The target is an OmpA-like domain-containing protein from Acetobacteraceae: MLKRGFGLSVLILSFATIAVAQEPVPSGKQITRACAGDVDRFCPGVAPGGGRLKACMKKHMSQLSASCFDTLMSALSVLYTLKSDMLFPPGGWQLSDAGKAAIAGIARKLAPTQEHMLYVSGFTDSTPIGPELAAQGIPSNVVLSQRRADEVMHFLISQGVRPNLIAAKGFGDADPIASNATPEGRAENRRVELSLHPL

The starting binder is a nanobody, numbered sequentially rather than by an antibody scheme: QVQLVESGGGLVQAGGSLRLSCAASGSTFSSDIMGWYRQAPGKQRELVATINSEGTTNYADSVKGRFTISRDNAKNTVYLQMNSLKPEDTAVYYCRHFLIRPRGFRSYWGQGTQVTVSS

This is the structural model for those sequences.
């Protein structure tokens, strides 16, 4: 807590905003160190690789030690969520200027030290595809979201992300993060997510 | 859409107690896991405690036996009872609500509440 008389008291709000900014992604060594005991307890004999150990550990998230839990939350969390309304025109998949700027900023943070696959996941709200989009070769939300995820992936590659360490997939209206019953909830569901693991 | 409001921080003498609260509002989804983090000056933010929707808890080693996390699912509110406070517990305490989805985990942060433990 800052004392009276610091000019930085006004800037505390700015520093608090900065302090809530992006957390680093844990390394494999950090995960191994934090979770070794939990792996022995809950996932004995599960071979690493193929996502098997991750899947087992995810099943036991609420039972993990605090250190392991926090480390896995950081490793398994979505790194960035980008609202589709900012990225694309309605029903479209071409990136806006604002979308390009946001994605370029992300690429500058991720590309220089990238060691793991980056997954670009597209999602929609539950609104069905209309006849105009269907006539353009977009018959479903899965296809629309795939086109959007591909566009984000291609732009990330153009900004320095390695092509062999990135994949894109559309999930349509799967996995809503808010209610599709309200316009606000639907806006939250219309999104592209970036993560370092397939889920 | 989830807005998290923390309260209960303040100044307390070593050996004293405080109770923090964090209420979620504007949510259309219940949190699967609720938790508290803290950040001391010049240090990285660290996990303090978590509780899932069924009441299963986990604690950082540094607070086990002194801190108790609890939740009221009807109010979508999480609490942290902090007893036997030490000067090293001085930090900004942040509430965090987690949404566990098949395609990725999401979380929401509160703005933080200051806890200061004087010797």
């Amino acid at each position: 807590m800052l004392k009276r008389g610091f000019g930085l008291s006004v800037l505390i709000l700015s520093f608090a905003t900065i302090a809530v900014a992006q957390e680093p992604v844990p390394s494999g060594k950090q995960i191994t160190r934090a979770c070794a005991g939990d792996v022995d307890r809950f996932c004995p004999g599960v071979a690493p690789g193929g996502g098997r150990l991750k899947a087992c550990m995810k099943k036991h998230m609420s039972q993990l030690s605090a250190s392991c839990f926090d480390t896995l939350m950081s490793a398994l969390s979505v790194l960035y969520t980008l609202k589709s309304d900012m990225l694309f025109p309605p029903g479209g998949w071409q990136l806006s200027d604002a979308g390009k700027a946001a994605i370029a900023g992300i690429a500058r943070k991720l590309a220089p030290t990238q060691e793991h696959m980056l997954y670009v996941s597209g999602f929609t709200d539950s609104t069905p595809i209309g006849p105009e989009l269907a006539a353009q070769g977009i018959p479903s939300n899965v296809v629309l979201s795939q086109r959007r995820a591909d566009e984000v992936m291609h732009f990330l590659i153009s900004q320095g992300v390695r092509p062999n360490l990135i994949a894109a997939k559309g999930f349509g209206d799967a996995d809503p993060i808010a209610s599709n019953a309200t316009p606000e909830g639907r806006a939250e569901n219309r999104r592209v997510e970036l993560s370092l693991h397939p889920l | 859409q989830v807005q998290l409001v923390e309260s209960g921080g303040g100044l307390v003498q070593a050996g004293g107690s405080l109770r923090l609260s964090c209420a979620a509002s504007g949510s259309t989804f219940s949190s699967d896991i609720m938790g508290w983090y803290r950040q001391a000056p010049g240090k990285q933010r660290e996990l303090v405690a978590t509780i899932n929707s069924e009441g299963t808890t986990n604690y950082a080693d540094s607070v086990k036996g002194r801190f108790t996390i609890s939740r009221d699912n009807a109010k979508n509110t999480v609490y942290l009872q902090m007893n036997s406070l030490k000067p090293e517990d001085t930090a900004v305490y942040y509430c965090r609500h987690f949404l566990i989805r098949p395609r990725g985990f999401r979380s929401y942060w509160g703005q933080g509440t200051q806890v200061t433990v004087s010797s």

The site has two parts. The binder's CDR1, CDR2 and framework meet a helical face around the target's Phe69, while CDR3 reaches toward the target's Phe123, Phe171, Asp175 and Glu193. All structures and outcomes here are computed predictions, not observations. Each mutant is made from the running best and compared with it.

In the model, do asparagine in place of Thr50 and threonine in place of Arg101 tighten or loosen the complex?

Result: They loosen it. Beforehand, Thr50 in CDR2 rests against the target's Phe69, and Arg101 in CDR3 hydrogen-bonds to the backbone of its Pro176. The mutant cannot be placed reliably, so its contacts are unknown, and either change could be responsible.

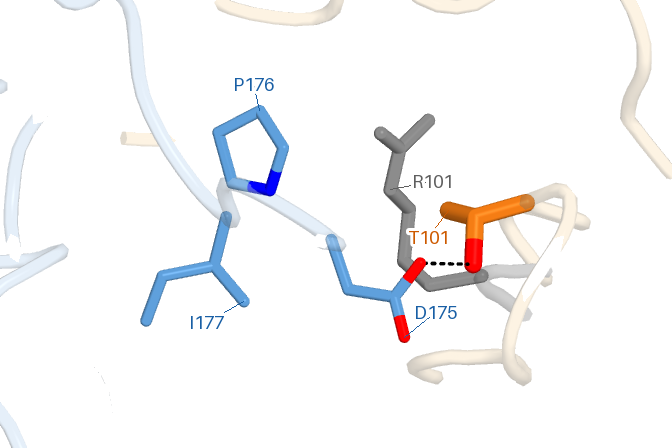
Threonine in place of Arg101 near the target's Asp175, Pro176 and Ile177, with the old side chain gray, the new one orange and target residues blue. The close-ups each come from a single predicted structure, whose polar contacts are dashed; the text follows the consensus of the predictions, so the two can differ.

Are asparagine in place of Arg101 and aspartate in place of Gly104 predicted to favour binding or disfavour it?

Result: They disfavour it. Gly104 in CDR3 only grazes the target's Val78 and Leu199, hydrophobic neighbours that may suit a charge poorly. Asparagine may also fall short of arginine's backbone partner. With no dependable pose, both ideas remain guesses.

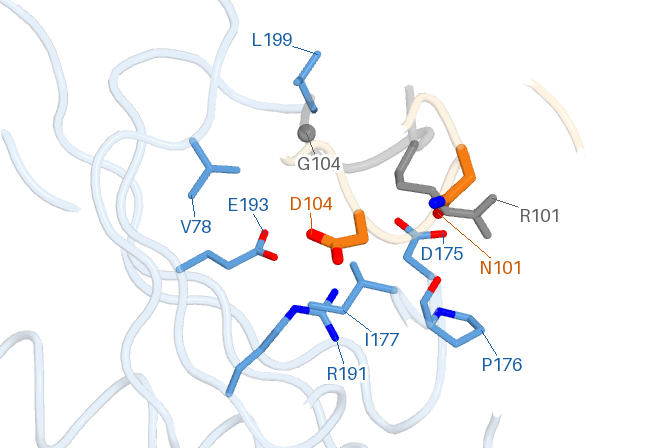
Asparagine in place of Arg101 and aspartate in place of Gly104, laid onto the earlier pose near the target's Val78, Asp175, Pro176 and Leu199.

Is the mutant with leucine in place of Pro102 and serine in place of Arg103 predicted to bind more strongly?

Result: Yes, much more strongly, and it becomes the running best. The pose shifts, and Leu102 takes over Arg103's packing against the target's Phe123, Phe171 and Asp175. Its backbone also hydrogen-bonds to the target's Asp175 and Leu199, while Ser103 bonds to the target's Glu193 and Ser195. Leucine plausibly suits the aromatic patch and, unlike proline, offers a backbone NH, but the two changes share the credit.

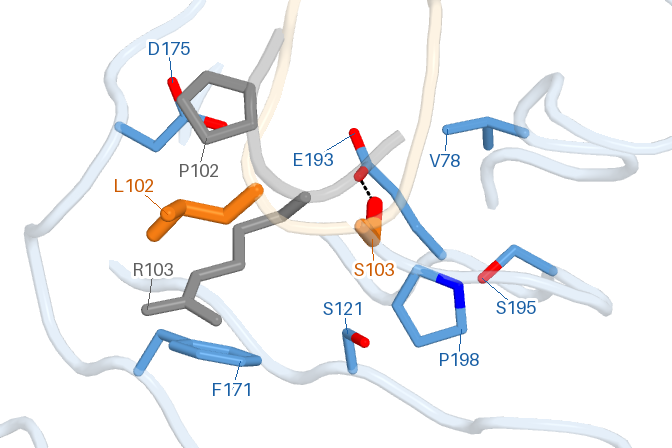
Leucine in place of Pro102 and serine in place of Arg103, near the target's Phe171, Asp175, Glu193 and Ser195.

Is predicted binding preserved, improved or reduced with histidine in place of Arg96 and methionine in place of Leu102?

Result: Greatly reduced. Arg96 in CDR3 has a salt bridge with the target's Glu23, which a mostly neutral histidine is unlikely to keep. Flexible methionine may also fit the aromatic patch less snugly than leucine. The model finds no trustworthy pose to test either explanation.

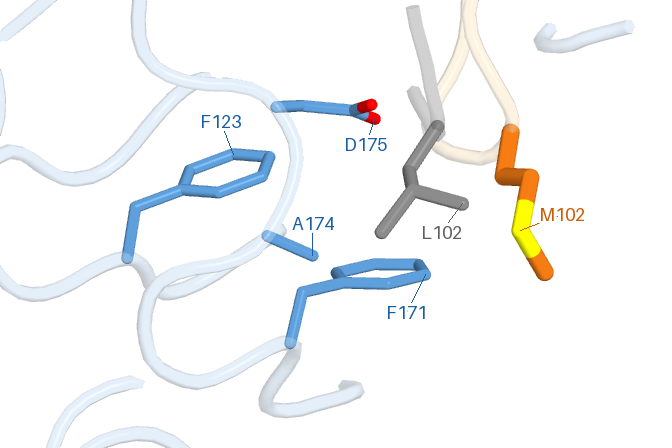
Methionine in place of Leu102, near the target's Phe123, Phe171 and Asp175.

Would tyrosine in place of Phe98 make a stronger or a weaker candidate in the model?

Result: Neither; it seems equivalent, and Phe98 stays. Both rings at this CDR3 position lie against the target's Phe69 and Met73, and the added hydroxyl finds no partner.

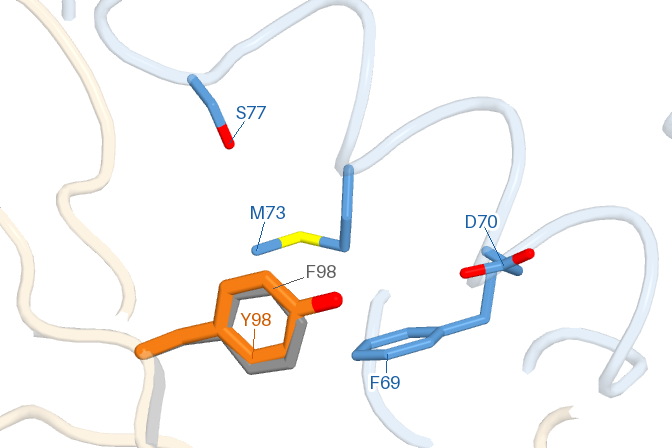
Tyrosine in place of Phe98, near the target's Phe69 and Met73.

Do glycine in place of Glu54 and proline in place of Leu102 tighten or loosen the modelled complex?

Result: They loosen it greatly. Position 54 in CDR2 makes no lasting contact either way. Pro102 still touches the target's Phe171 and Asp175 but lacks leucine's contact with Phe123 and its backbone hydrogen bonds. The binder's Ser103 also lets go of the target's Glu193 and Ser195. Proline is the likelier cause, though it is not changed alone.

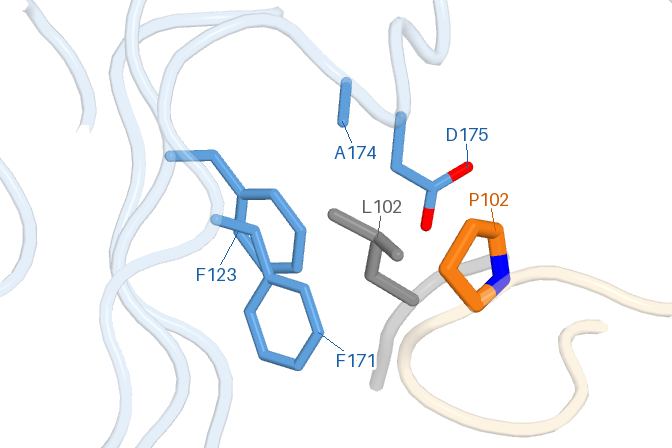
Proline in place of Leu102, near the target's Phe123, Phe171 and Asp175.

Is leucine in place of Asn58 expected to favour binding or disfavour it?

Result: It favours it, and is carried forward. This CDR2 position trades a hydrogen bond to the backbone of the target's Leu64 for packing on its Ala66 and Phe69. Covering that nonpolar surface apparently outweighs both the lost bond and another between the binder's Asn52 and the target's Ser62.

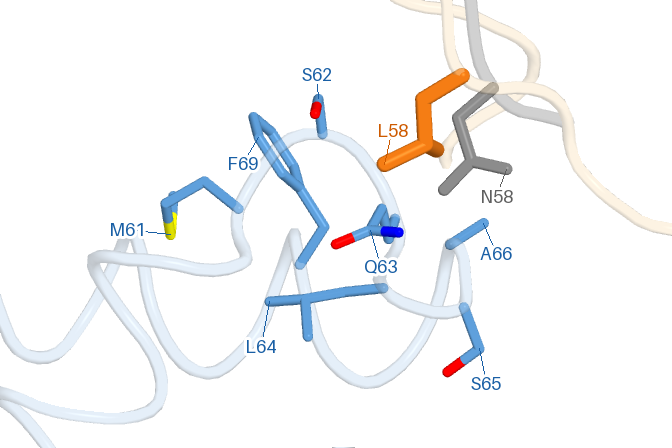
Leucine in place of Asn58, near the target's Leu64, Ala66 and Phe69.

Is the mutant with tyrosine in place of Thr50 predicted to bind more strongly?

Result: No, far more weakly. Tyrosine meets the target's Phe69 just as threonine does, and the binder's Arg106 loses touch with the target's Val78. These contacts hardly explain so large a drop; perhaps there is little room for a bigger side chain.

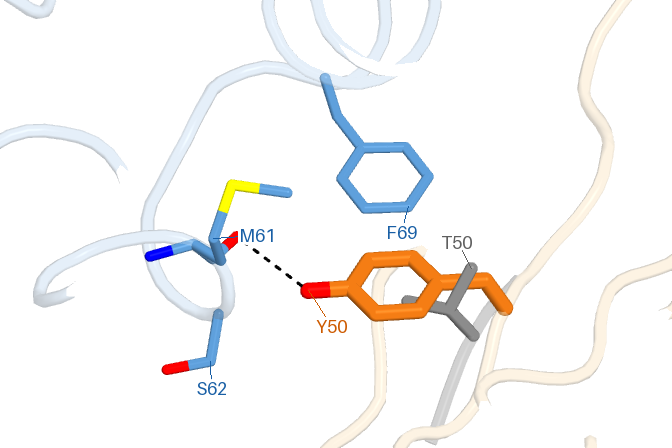
Tyrosine in place of Thr50, near the target's Met61, Ser62 and Phe69.

With isoleucine in place of Phe98 and lysine in place of Arg106, is computed binding preserved, improved or reduced?

Result: Sharply reduced. Ile98 keeps the contact with the target's Met73. In CDR3, Lys106 still touches the target's Val78 but loses arginine's salt bridge to Glu193, hydrogen bond to Thr81 and packing on Ile177. This suggests that positive charge alone cannot replace arginine's reach and broad bonding group.

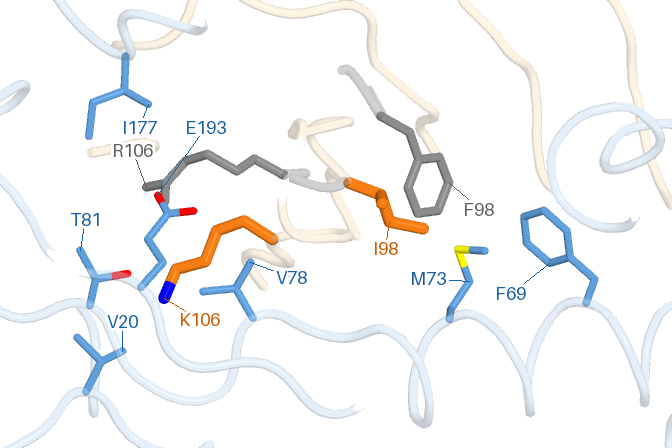
Isoleucine in place of Phe98 and lysine in place of Arg106, near the target's Met73, Val78, Thr81 and Glu193.

Would tyrosine in place of Ile33 and histidine in place of Arg101 make a stronger or a weaker predicted binder?

Result: Stronger, it seems, and both join the running best. Tyr33 in CDR1 keeps isoleucine's contact with the target's Phe69 but not with Met73. His101 replaces what is by now a salt bridge to the target's Asp175 with a hydrogen bond, and adds packing on its Ile177. The binder's Ser103 also gains a bond to the target's Ser121. The compact histidine may help CDR3 settle, though neither change is isolated.

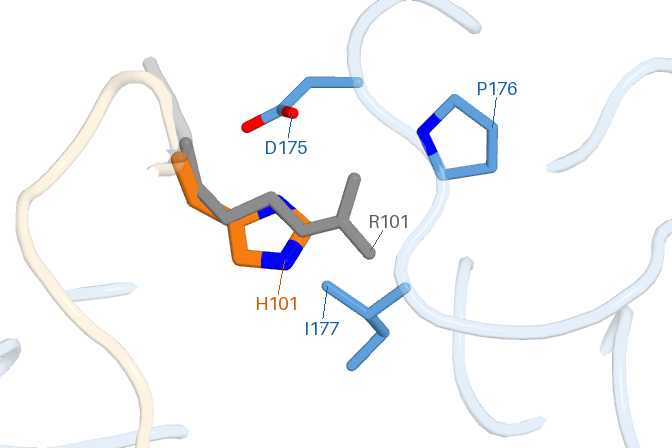
Histidine in place of Arg101, near the target's Asp175, Pro176 and Ile177.

In the model, do phenylalanine in place of Tyr59 and methionine in place of Tyr108 tighten or loosen the complex?

Result: They loosen it substantially. Position 59 in CDR2 only brushes the target's Ala66, and position 108 in CDR3 has no stable contact, before or after. Yet the pose moves, and the binder's Arg96 loses a salt bridge to the target's Asp70. Direct contacts do not explain this; the tyrosines may support the binder's own shape.

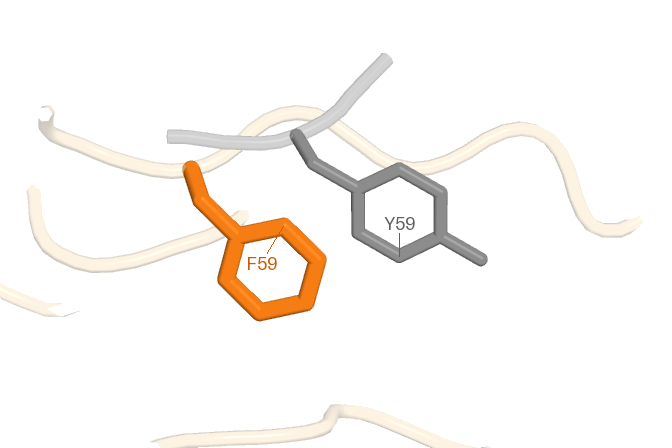
Phenylalanine in place of Tyr59, with no target residue close enough to draw.

Are arginine in place of His101 and glutamate in place of Leu102 predicted to favour binding or disfavour it?

Result: They disfavour it. In a shifted pose, Arg101 forms a salt bridge with the target's Glu193 but sits near its like-charged Arg191. Glu102 pairs with the target's Lys169 and still touches Phe171, yet gives up Phe123, Asp175 and Leu199. The new salt bridges apparently cannot repay the lost packing and hydrogen bonds.

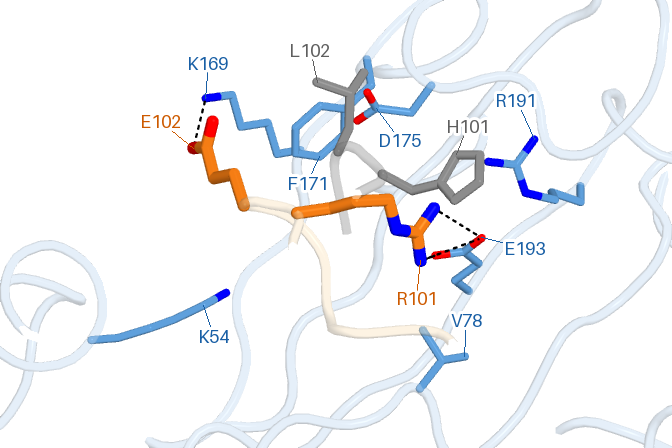
Arginine in place of His101 and glutamate in place of Leu102, with the old binder laid onto the new pose near the target's Lys169, Phe171, Arg191 and Glu193.

Is the mutant with serine in place of Thr57 and tyrosine in place of Gly104 predicted to bind more strongly?

Result: No, much more weakly. Either residue at position 57 in CDR2 scarcely reaches the target's Ser62. Tyr104 packs on the target's Phe123 and Phe171 and hydrogen-bonds to Asp175, but the pose shifts and the binder's Leu102 loses Phe123. The large ring seems to compete for a patch that is already occupied.

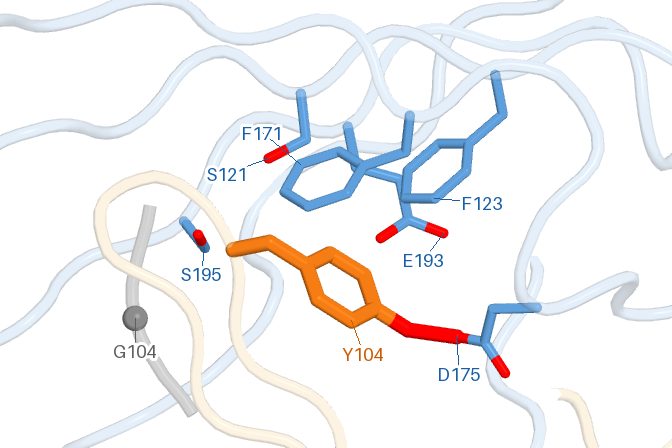
Tyrosine in place of Gly104, with the old binder laid onto the new pose near the target's Phe123, Phe171 and Asp175.

Is modelled binding preserved, improved or reduced with methionine in place of Tyr33?

Result: Greatly reduced. Tyrosine lies against the target's Phe69, whereas the mutant has no reliable pose. Since isoleucine also packs here in earlier designs, the trouble may be methionine's flexibility more than the missing ring.

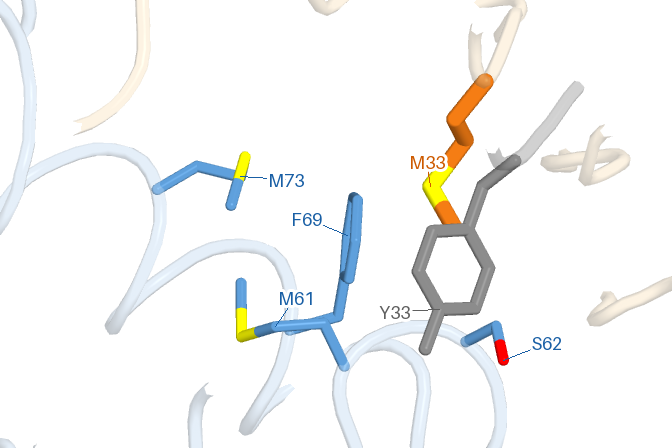
Methionine in place of Tyr33, near the target's Phe69 and Met73.

Would tryptophan in place of Phe105 and valine in place of Ser107 make a stronger or a weaker candidate in the model?

Result: Much weaker, it seems. Trp105 in CDR3 keeps phenylalanine's packing on the target's Met73 and Leu76 and its backbone bonds to Leu76 and Val78, but exchanges Leu199 for Ser77. Position 107 stays on the fringe. The larger ring may fit poorly, though such modest contact differences leave the drop largely unexplained.

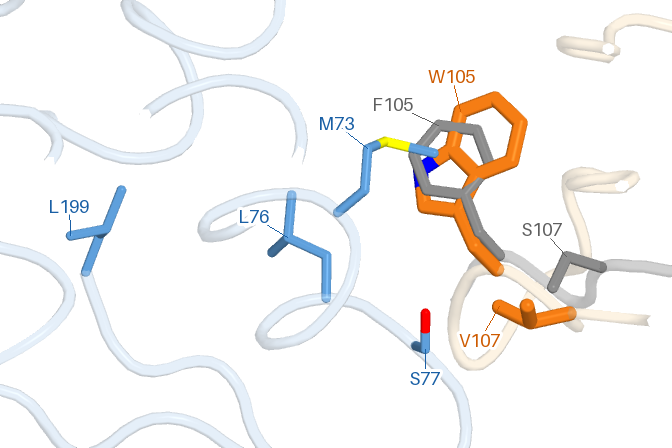
Tryptophan in place of Phe105 and valine in place of Ser107, near the target's Met73, Leu76, Ser77 and Leu199.

Does isoleucine in place of Phe98, on its own, tighten or loosen the modelled complex?

Result: Neither; the complex is about unchanged, and Phe98 stays. Both side chains touch the target's Met73, so a ring seems unnecessary. Although the background differs, this points to Lys106 as the cause of the earlier loss when the two were combined.

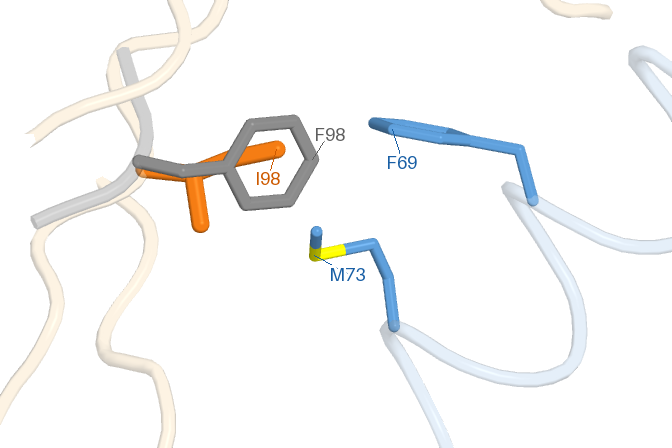
Isoleucine in place of Phe98, near the target's Phe69 and Met73.

Is asparagine in place of Leu58 expected to favour binding or disfavour it?

Result: It disfavours it. Asparagine regains its hydrogen bond to the backbone of the target's Leu64 but surrenders leucine's packing on Ser62, Leu64, Ala66 and Phe69. This reversal again suggests that nonpolar coverage is worth more here.

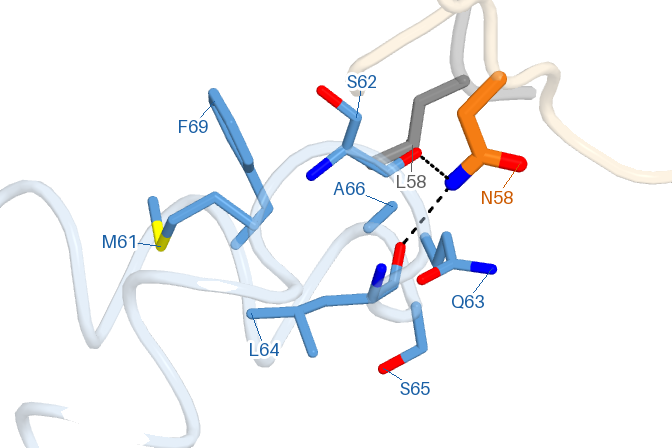
Asparagine in place of Leu58, near the target's Ser62, Leu64, Ala66 and Phe69.

The overall best carries Tyr33, Leu58, His101, Leu102 and Ser103, and is predicted to bind far better than the start: QVQLVESGGGLVQAGGSLRLSCAASGSTFSSDYMGWYRQAPGKQRELVATINSEGTTLYADSVKGRFTISRDNAKNTVYLQMNSLKPEDTAVYYCRHFLIHLSGFRSYWGQGTQVTVSS

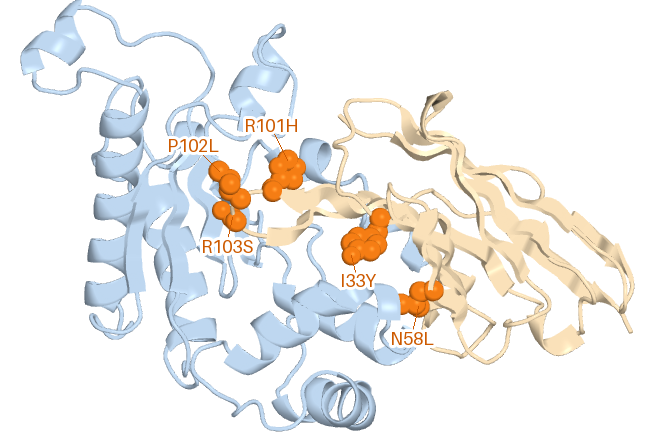
The whole final complex, with the target pale blue, the binder pale orange and side chains that differ from the start as orange spheres.

Around the target's Phe69, the predictions favour close packing from the binder's Tyr33, Leu47, a small Thr50 and a nonpolar Leu58, with the binder's Tyr37 and Arg96 bonding to the target's Asp70. Binder position 98 accepts phenylalanine, tyrosine or isoleucine against the target's Met73.

In CDR3, they favour leucine at 102 on the target's Phe123 and Phe171, with its backbone free to hydrogen-bond. Beside it they favour histidine at 101 for the target's Asp175, serine at 103 for its Glu193, and glycine at 104. Phenylalanine at 105 covers the target's Met73, Leu76 and Leu199, and arginine at 106 reaches its Thr81 and Glu193.

The predictions argue against methionine at binder position 33, tyrosine at 50 and asparagine at 58. With less certainty, because the changes come in pairs, they discourage replacing Arg96, Leu102 or Arg106, enlarging Gly104 or Phe105, and treating Tyr59 and Tyr108 as dispensable because they make so little contact.